Substitutions in a minibinder against Imm1

The target is immunity protein Imm1 from Actinoplanes.

Target sequence: MRGDSHYSRDHQLGAAMGAWAASRDSPIQTELDGPLDGDELQHIWMLTISGDHLEAVVTLFRGARAEVTVVWFSAKEDGVYTGRGTGLTPGRLTEMLEGIAVMERGGAAPAWLRPVAES

Starting binder sequence: MSYEELVEEIAEALEEKIEEYIEKYEEDEDSEDDFIDIIMTMDALLFFAKKTKSPRALEKLLKVLKQ

Co-folded model of the target and the binder:
Amino acid sequence: MRGDSHYSRDHQLGAAMGAWAASRDSPIQTELDGPLDGDELQHIWMLTISGDHLEAVVTLFRGARAEVTVVWFSAKEDGVYTGRGTGLTPGRLTEMLEGIAVMERGGAAPAWLRPVAES
Amino acid sequence: MSYEELVEEIAEALEEKIEEYIEKYEEDEDSEDDFIDIIMTMDALLFFAKKTKSPRALEKLLKVLKQ
């Protein structure tokens, strides 16, 4: 059933996000919320990520989609960044989450995160 | 500005952005997919504001949204 397939994939993504969150070491702290009920654009999981150098939220929506927001406190690349994933697999989601951890450790922002334009 | 005031200001700024995009969408029917993506991004930014407990992060977000 199509509804069951989406639900199963979305649960797999939530589980992958939870597994990633559980394996974090200091200074990264996480809070996982979900599954959540929502309105027509329903999000089903949210992961809050806090580190010494960033604050981030990853929102999983129905249909293997994610929106990511990162506020990055960096001497050179300070700013607000957003990115999205579509057609996500657990592996790709984990890869995106690891990209955020790299930013906290002083590495580069991953290519899929783009700075929010300032006018 | 308190945390609660920052969240309210961010919500207002996002609402203004959404209204601007609704007007643009009505003028350009070919942007329907872009409009849906924008609404999802705005929704995710509001969730960020409500979930993060960092006034420093919220001040930075608000500055970007108002500029």
């Amino acid at each position: 059933m199509r509804g069951d397939s989406h639900y199963s994939r979305d649960h797999q993504l939530g589980a992958a996000m939870g597994a990633w969150a559980a394996s974090r070491d200091s200074p990264i702290q996480t809070e996982l919320d979900g599954p959540l009920d929502g309105d027509e654009l329903q999000h089903i999981w949210m992961l809050t990520i806090s580190g010494d150098h960033l604050e981030a939220v990853v929102t999983l929506f129905r249909g293997a989609r994610a929106e990511v927001t990162v506020v990055w406190f960096s001497a050179k690349e300070d700013g607000v960044y957003t990115g999205r994933g579509t057609g996500l697999t657990p592996g790709r989601l984990t890869e995106m989450l690891e990209g955020i951890a790299v930013m906290e450790r002083g590495g580069a922002a991953p290519a899929w995160l783009r700075p929010v334009a300032e006018s | 500005m308190s945390y609660e005031e920052l969240v309210e200001e961010i919500a207002e700024a996002l609402e203004e952005k959404i209204e601007e995009y609704i007007e643009k969408y009505e003028e350009d029917e070919d942007s329907e997919d872009d409009f849906i993506d924008i609404i999802m991004t705005m929704d995710a930014l509001l969730f960020f504001a409500k979930k993060t407990k960092s006034p420093r992060a919220l001040e930075k977000l608000l500055k970007v949204l108002k500029q």

All structures and binding effects here are predicted from modelled interfaces, not measured.

The first candidate makes the binder substitutions F48I, K51Y, A57F and V64L, with a large predicted loss against the starting design, our initial reference. On binder helix 2, F48 lies across target E55, A56, V57, T69 and V71, whereas isoleucine reaches only V57. Y51 trades a salt bridge to target D33 for a hydrogen bond. On helix 3, F57 spreads over much of the patch F48 covered, and L64 still meets target V80. The binder shifts, and no single substitution can be blamed.

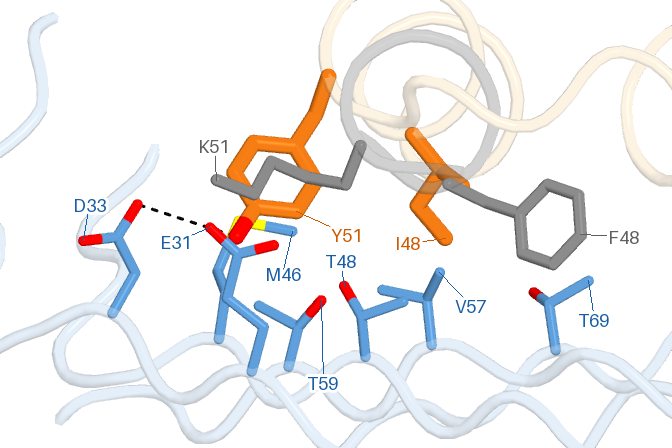
F48I and K51Y near target D33, M46 and V57, with old side chains gray, new ones orange and target residues blue. Here and below, any dashes link polar atoms that lie close in one sampled model; the text follows the consensus of the predictions, so the two can differ.

I39V, in helix 2, is predicted to be tolerated. Valine is one carbon smaller, and neither side chain has a lasting contact with the target. The reference stays the same.

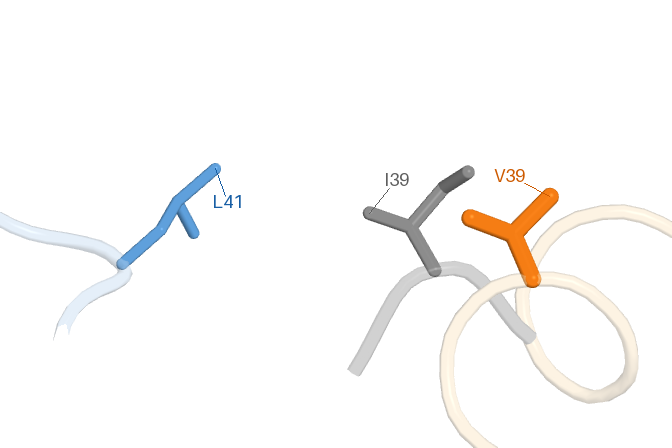
Binder I39V with target L41.

For S54M, in the loop between helices 2 and 3, the predicted effect is strongly negative. Serine rests against target E55, while methionine finds no stable partner. The binder moves, and helix 2 loses contacts with target R84 and E67, suggesting that a long, nonpolar side chain here disturbs the wider fit.

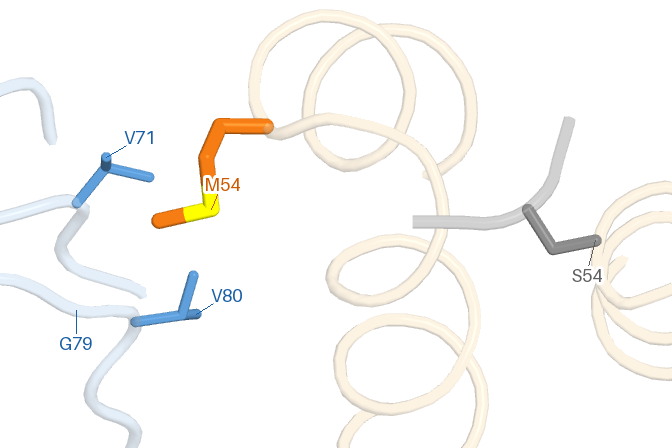
S54M, with the old binder overlaid on the new pose, and target V71, G79 and V80.

Combining D37K, F47W, K51Q and A57Y makes the candidate much less likely to bind, by the model. It cannot be placed reliably, so its contacts are unknown. In the reference, binder D37 and K51 form salt bridges with target R84 and D33, respectively. Reversing one charge and removing the other may hurt, as may the added bulk at positions 47 and 57.

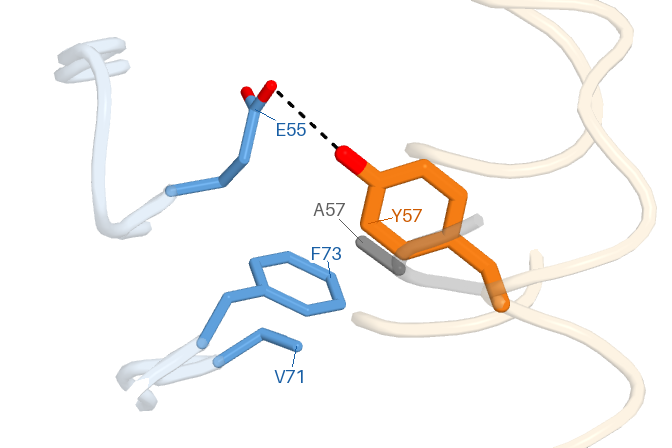
Binder A57Y with target E55, V71 and F73.

A44S, in helix 2, is predicted to be advantageous. Alanine simply touches target E67. Serine keeps that contact and hydrogen-bonds to the backbone of target V68 and to T69, while its own backbone also bonds to T69. A hydroxyl adds little bulk, which probably lets it engage the strand's polar groups without pushing the helix away. Nearby, binder T41 gives up its bond to target E67 and settles against T82, and binder D43 comes close to E67. This candidate becomes the reference.

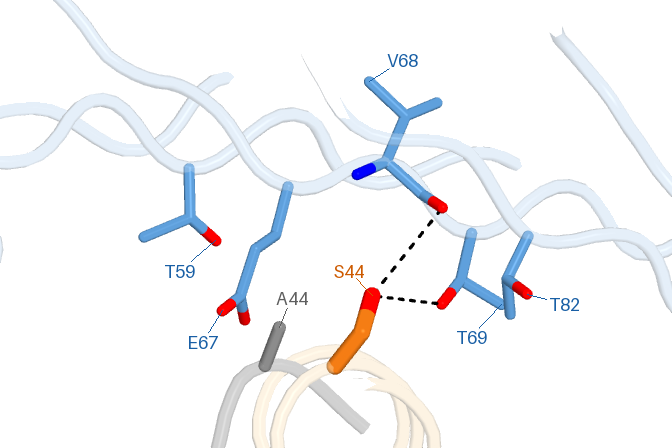
Binder A44S with target E67, V68 and T69.

With F47Y, T52H, K60Y and V64W added, the design is predicted to bind worse. Binder H52 forms hydrogen bonds around target E55, which threonine only grazed, while Y47 and W64 keep some or all of their neighbours. However, Y60 replaces the salt bridge to target D78 with a hydrogen bond, and the backbone of binder S44 lets go of target T69. The new contacts may not repay these losses, and the reference is kept.

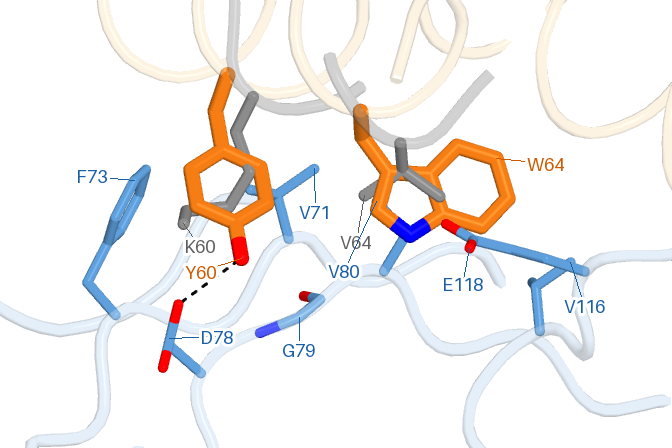
Binder K60Y and V64W with target F73, D78, V80 and V116.

The next candidate carries K51H, S54R, K60I and Q67H, and its predicted effect is negative. Binder R54 gains a salt bridge to target E55, but replacing the lysines removes those to target D33 and D78. Terminal position 67 contributes little before or after. The lost charge pairs are a possible cause, though this combination cannot separate them.

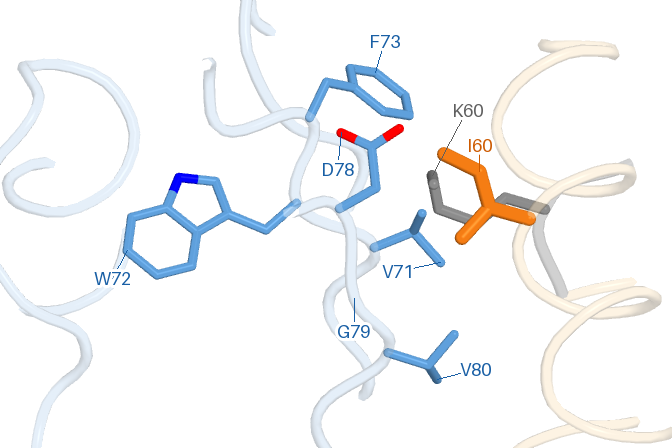
Binder K60I with target V71, F73, D78 and G79.

Together, K17Y, T41S, D43T and A57M are predicted to be very damaging. No dependable bound arrangement emerges to explain why. In the reference, binder T41 leans on target T82, and A57 sits against target E55 and V71. Crowding at 57 is a suspect, since every enlargement there has accompanied a large predicted loss, although always alongside other substitutions.

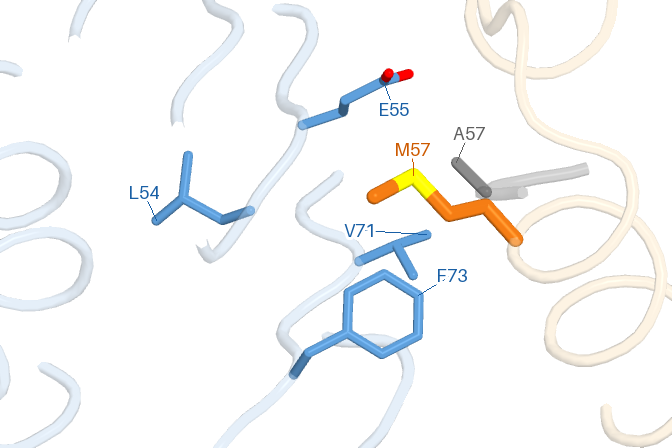
Binder A57M with target E55, V71 and F73.

K60V, in helix 3, leaves predicted binding about level and is not kept. Valine loses the salt bridge to target D78 but still touches target V71 and F73. Lysine's hydrocarbon stem may therefore matter more here than its charge, and losing this bridge is unlikely by itself to explain the earlier results.

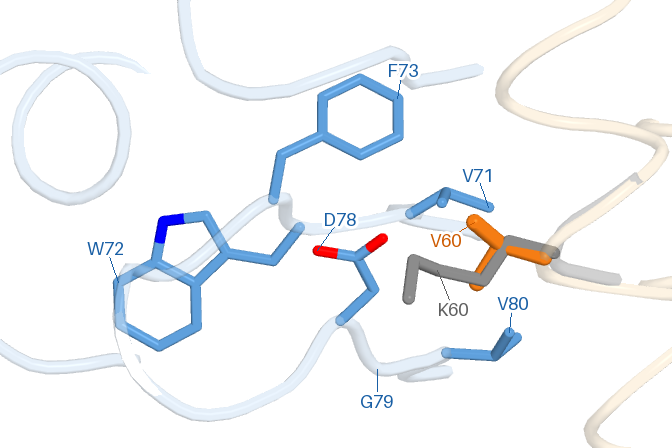
Binder K60V with target V71, F73 and D78.

S31K, E32I, D33E and V64Y are predicted to be tolerated as a group. The first three lie around the start of helix 2, without sustained target contact in either version. Y64 keeps target V80, leaves V116 and hydrogen-bonds to the backbone of D78. There seems to be room for a ring here, but the reference is unchanged.

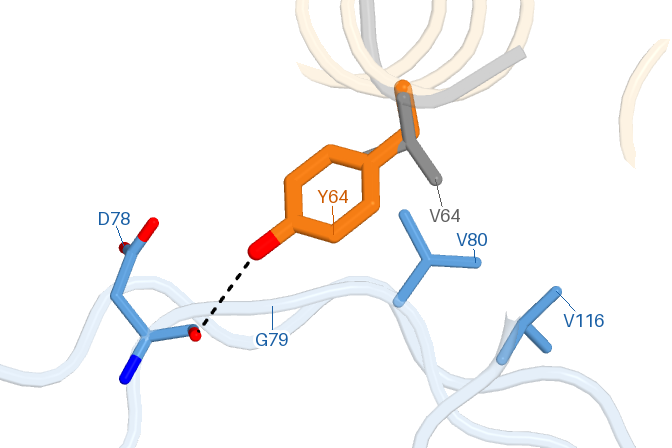
Binder V64Y with target D78, G79, V80 and V116.

D43H produces neither a predicted gain nor a loss. The binder's aspartate sits near the similarly negative target E67, whereas histidine hydrogen-bonds to E67 and touches target F61. The chemistry looks better, so the contacts do not explain the flat result. The reference retains aspartate.

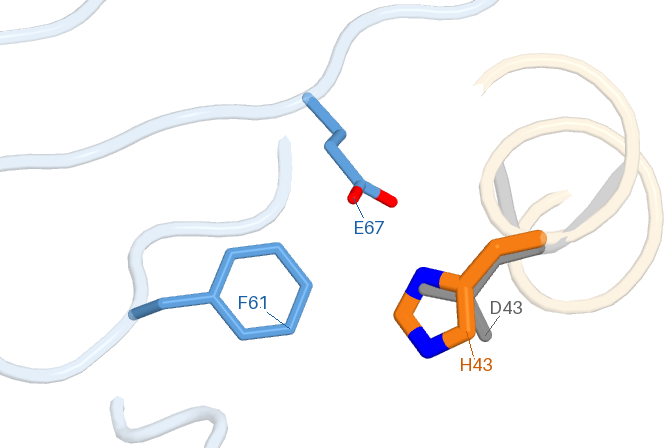
Binder D43H with target F61 and E67.

A57D, in helix 3, brings a large predicted loss. Where a methyl group met target E55 and V71, a carboxylate now faces a negative charge and a nonpolar side chain. Binder S54 also loses touch with E55. Repulsion and the cost of stripping water from a charge are likely causes, and this time position 57 is tested alone.

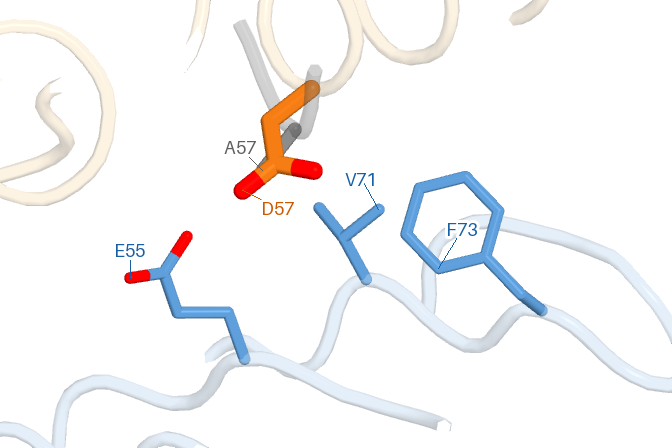
Binder A57D with target E55, V71 and F73.

A candidate with M40R, T41N, K60H and L61M is less likely to bind, by the model. Binder R40 puts a positive charge beside target R84, where methionine was neutral. The other changes look milder: N41 hydrogen-bonds to target T82, H60 swaps the salt bridge to target D78 for a hydrogen bond, and M61 stays on target V80. Repulsion at 40 is a reasonable but unisolated explanation.

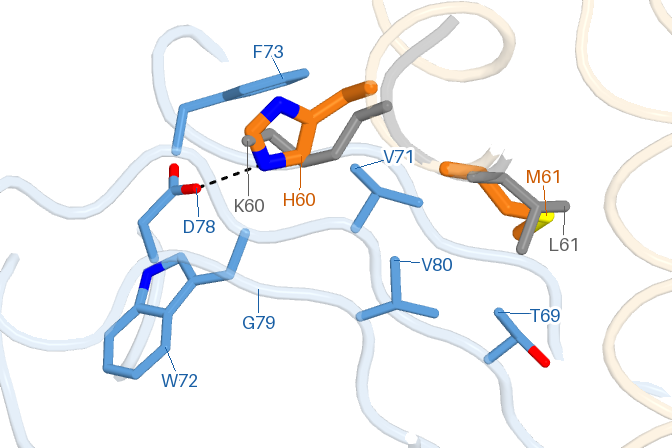
Binder K60H and L61M with target V71, F73, D78 and V80.

The predicted effect of D43R is neutral. Arginine turns the like-charge pairing with target E67 into a salt bridge and lies against target F61. It also approaches the positive target R65, and binder S44 loses its packing against E67, so the effects may cancel. The reference still carries only A44S.

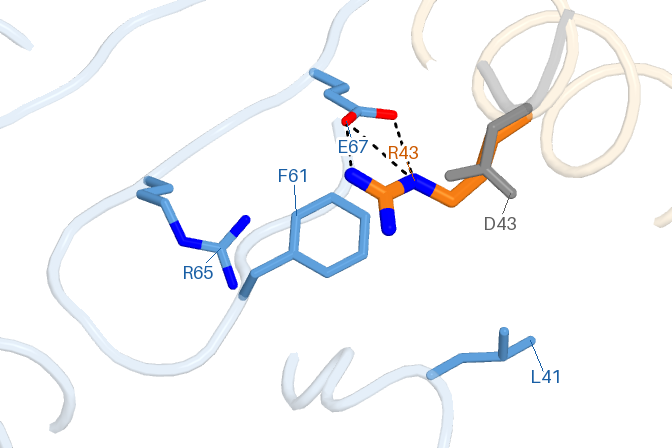
Binder D43R with target F61, R65 and E67.

Y21F, in helix 1, is predicted to be tolerated but is not adopted. Tyrosine only brushes target S119, so removing its hydroxyl and that faint contact appears to cost little.

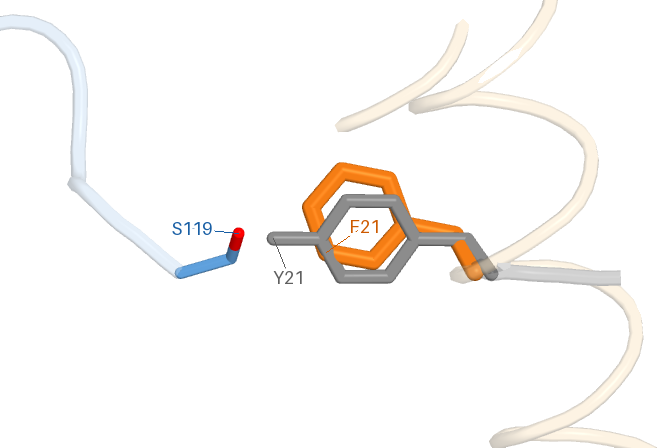
Binder Y21F with target S119.

With M40E, the design is predicted to bind about as well as the reference. Glutamate rests against target R84, as methionine does, and adds a salt bridge. Such pairs often yield little because both charges already interact well with water, which may be the case here. Methionine stays.

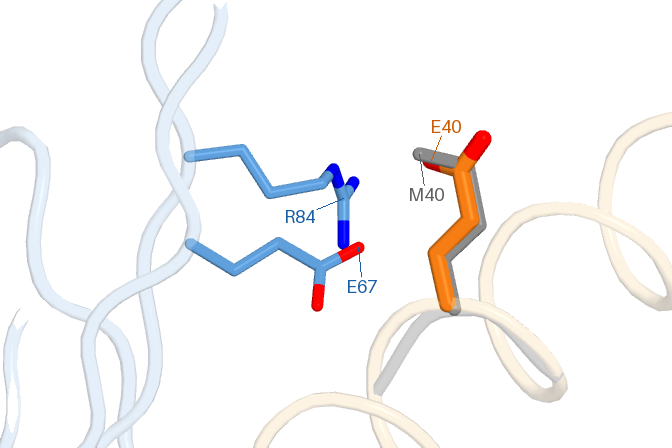
Binder M40E with target E67 and R84.

K17R, D43R, F47N and T52S together give a predicted gain. Binder R43 again pairs with target E67 and touches F61. N47 keeps only target M46 from the H43, M46, T59 and F61 patch that phenylalanine covered, while R17 and S52 merely skim the target. Since D43R alone was neutral, the gain seems to need at least one of the others, but the contacts do not show why. All four enter the new reference.

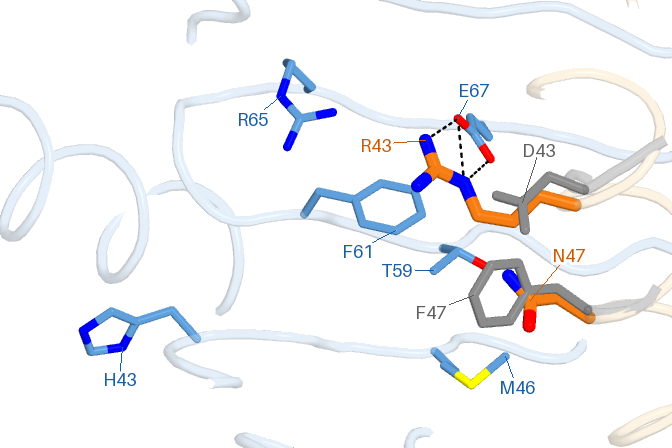
Binder F47N and D43R with target M46, F61, R65 and E67.

Next come L14A, R17K, R43D and N47Y, with little predicted change. Binder A14 and K17 make no persistent target contact. D43 gives up the salt bridge to target E67, while Y47 covers the patch phenylalanine once occupied and hydrogen-bonds to target H43. Better contact at 47 may offset poorer charge matching at 43. The reference stands.

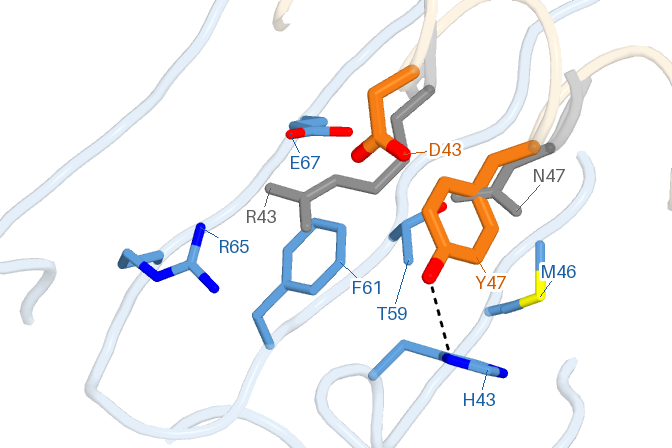
Binder N47Y and R43D with target H43, M46, F61 and E67.

M40E, now made in the updated reference, is again predicted to be tolerated without benefit. Glutamate adds a salt bridge to target R84 but also sits near the negative target E67, which may cancel the attraction. It is not carried forward.

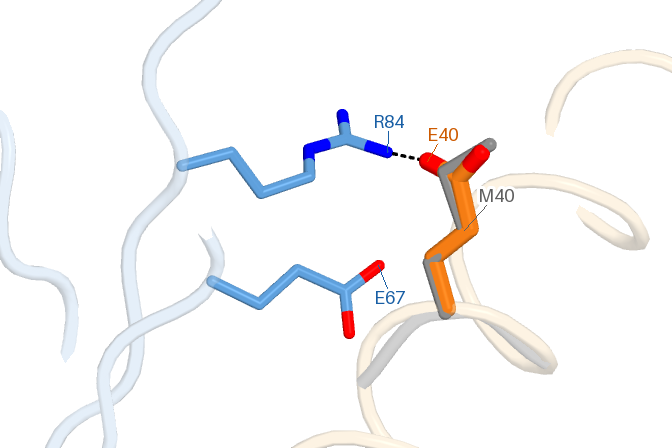
Binder M40E in the updated reference, with target E67 and R84.

The best design overall carries K17R, D43R, A44S, F47N and T52S, and is predicted to bind much better than the start.

Final binder sequence: MSYEELVEEIAEALEERIEEYIEKYEEDEDSEDDFIDIIMTMRSLLNFAKKSKSPRALEKLLKVLKQ

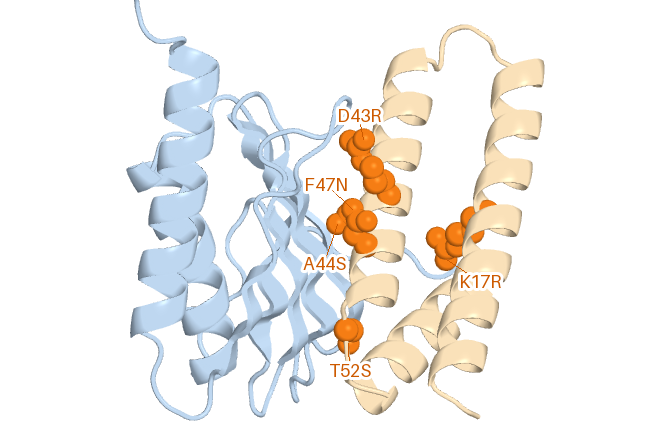
The final complex, with the target pale blue, the binder pale orange and side chains that differ from the start as orange spheres.

For this target, the predictions favor a binder that lays helices 2 and 3 across the strands. The clearest preference is for serine at binder position 44, hydrogen-bonding to target V68 and T69. They also favor keeping alanine at 57 against target E55 and V71, and serine at 54 beside E55. Binder F48 supplies broad aromatic packing, while D37 and K51 pair with target R84 and D33, although these three were changed only in combinations. Binder R43 complements target E67 but shows no predicted benefit alone.

There appears to be more freedom at binder position 40 (methionine or glutamate), at 60 (lysine or valine against target V71 and F73) and, judging from combinations, at 47 and 64. The predictions argue most directly against aspartate at 57 and methionine at 54, and more tentatively against bulk at 57, a smaller side chain at 48, losing lysine at 51, and positive charges facing target R84.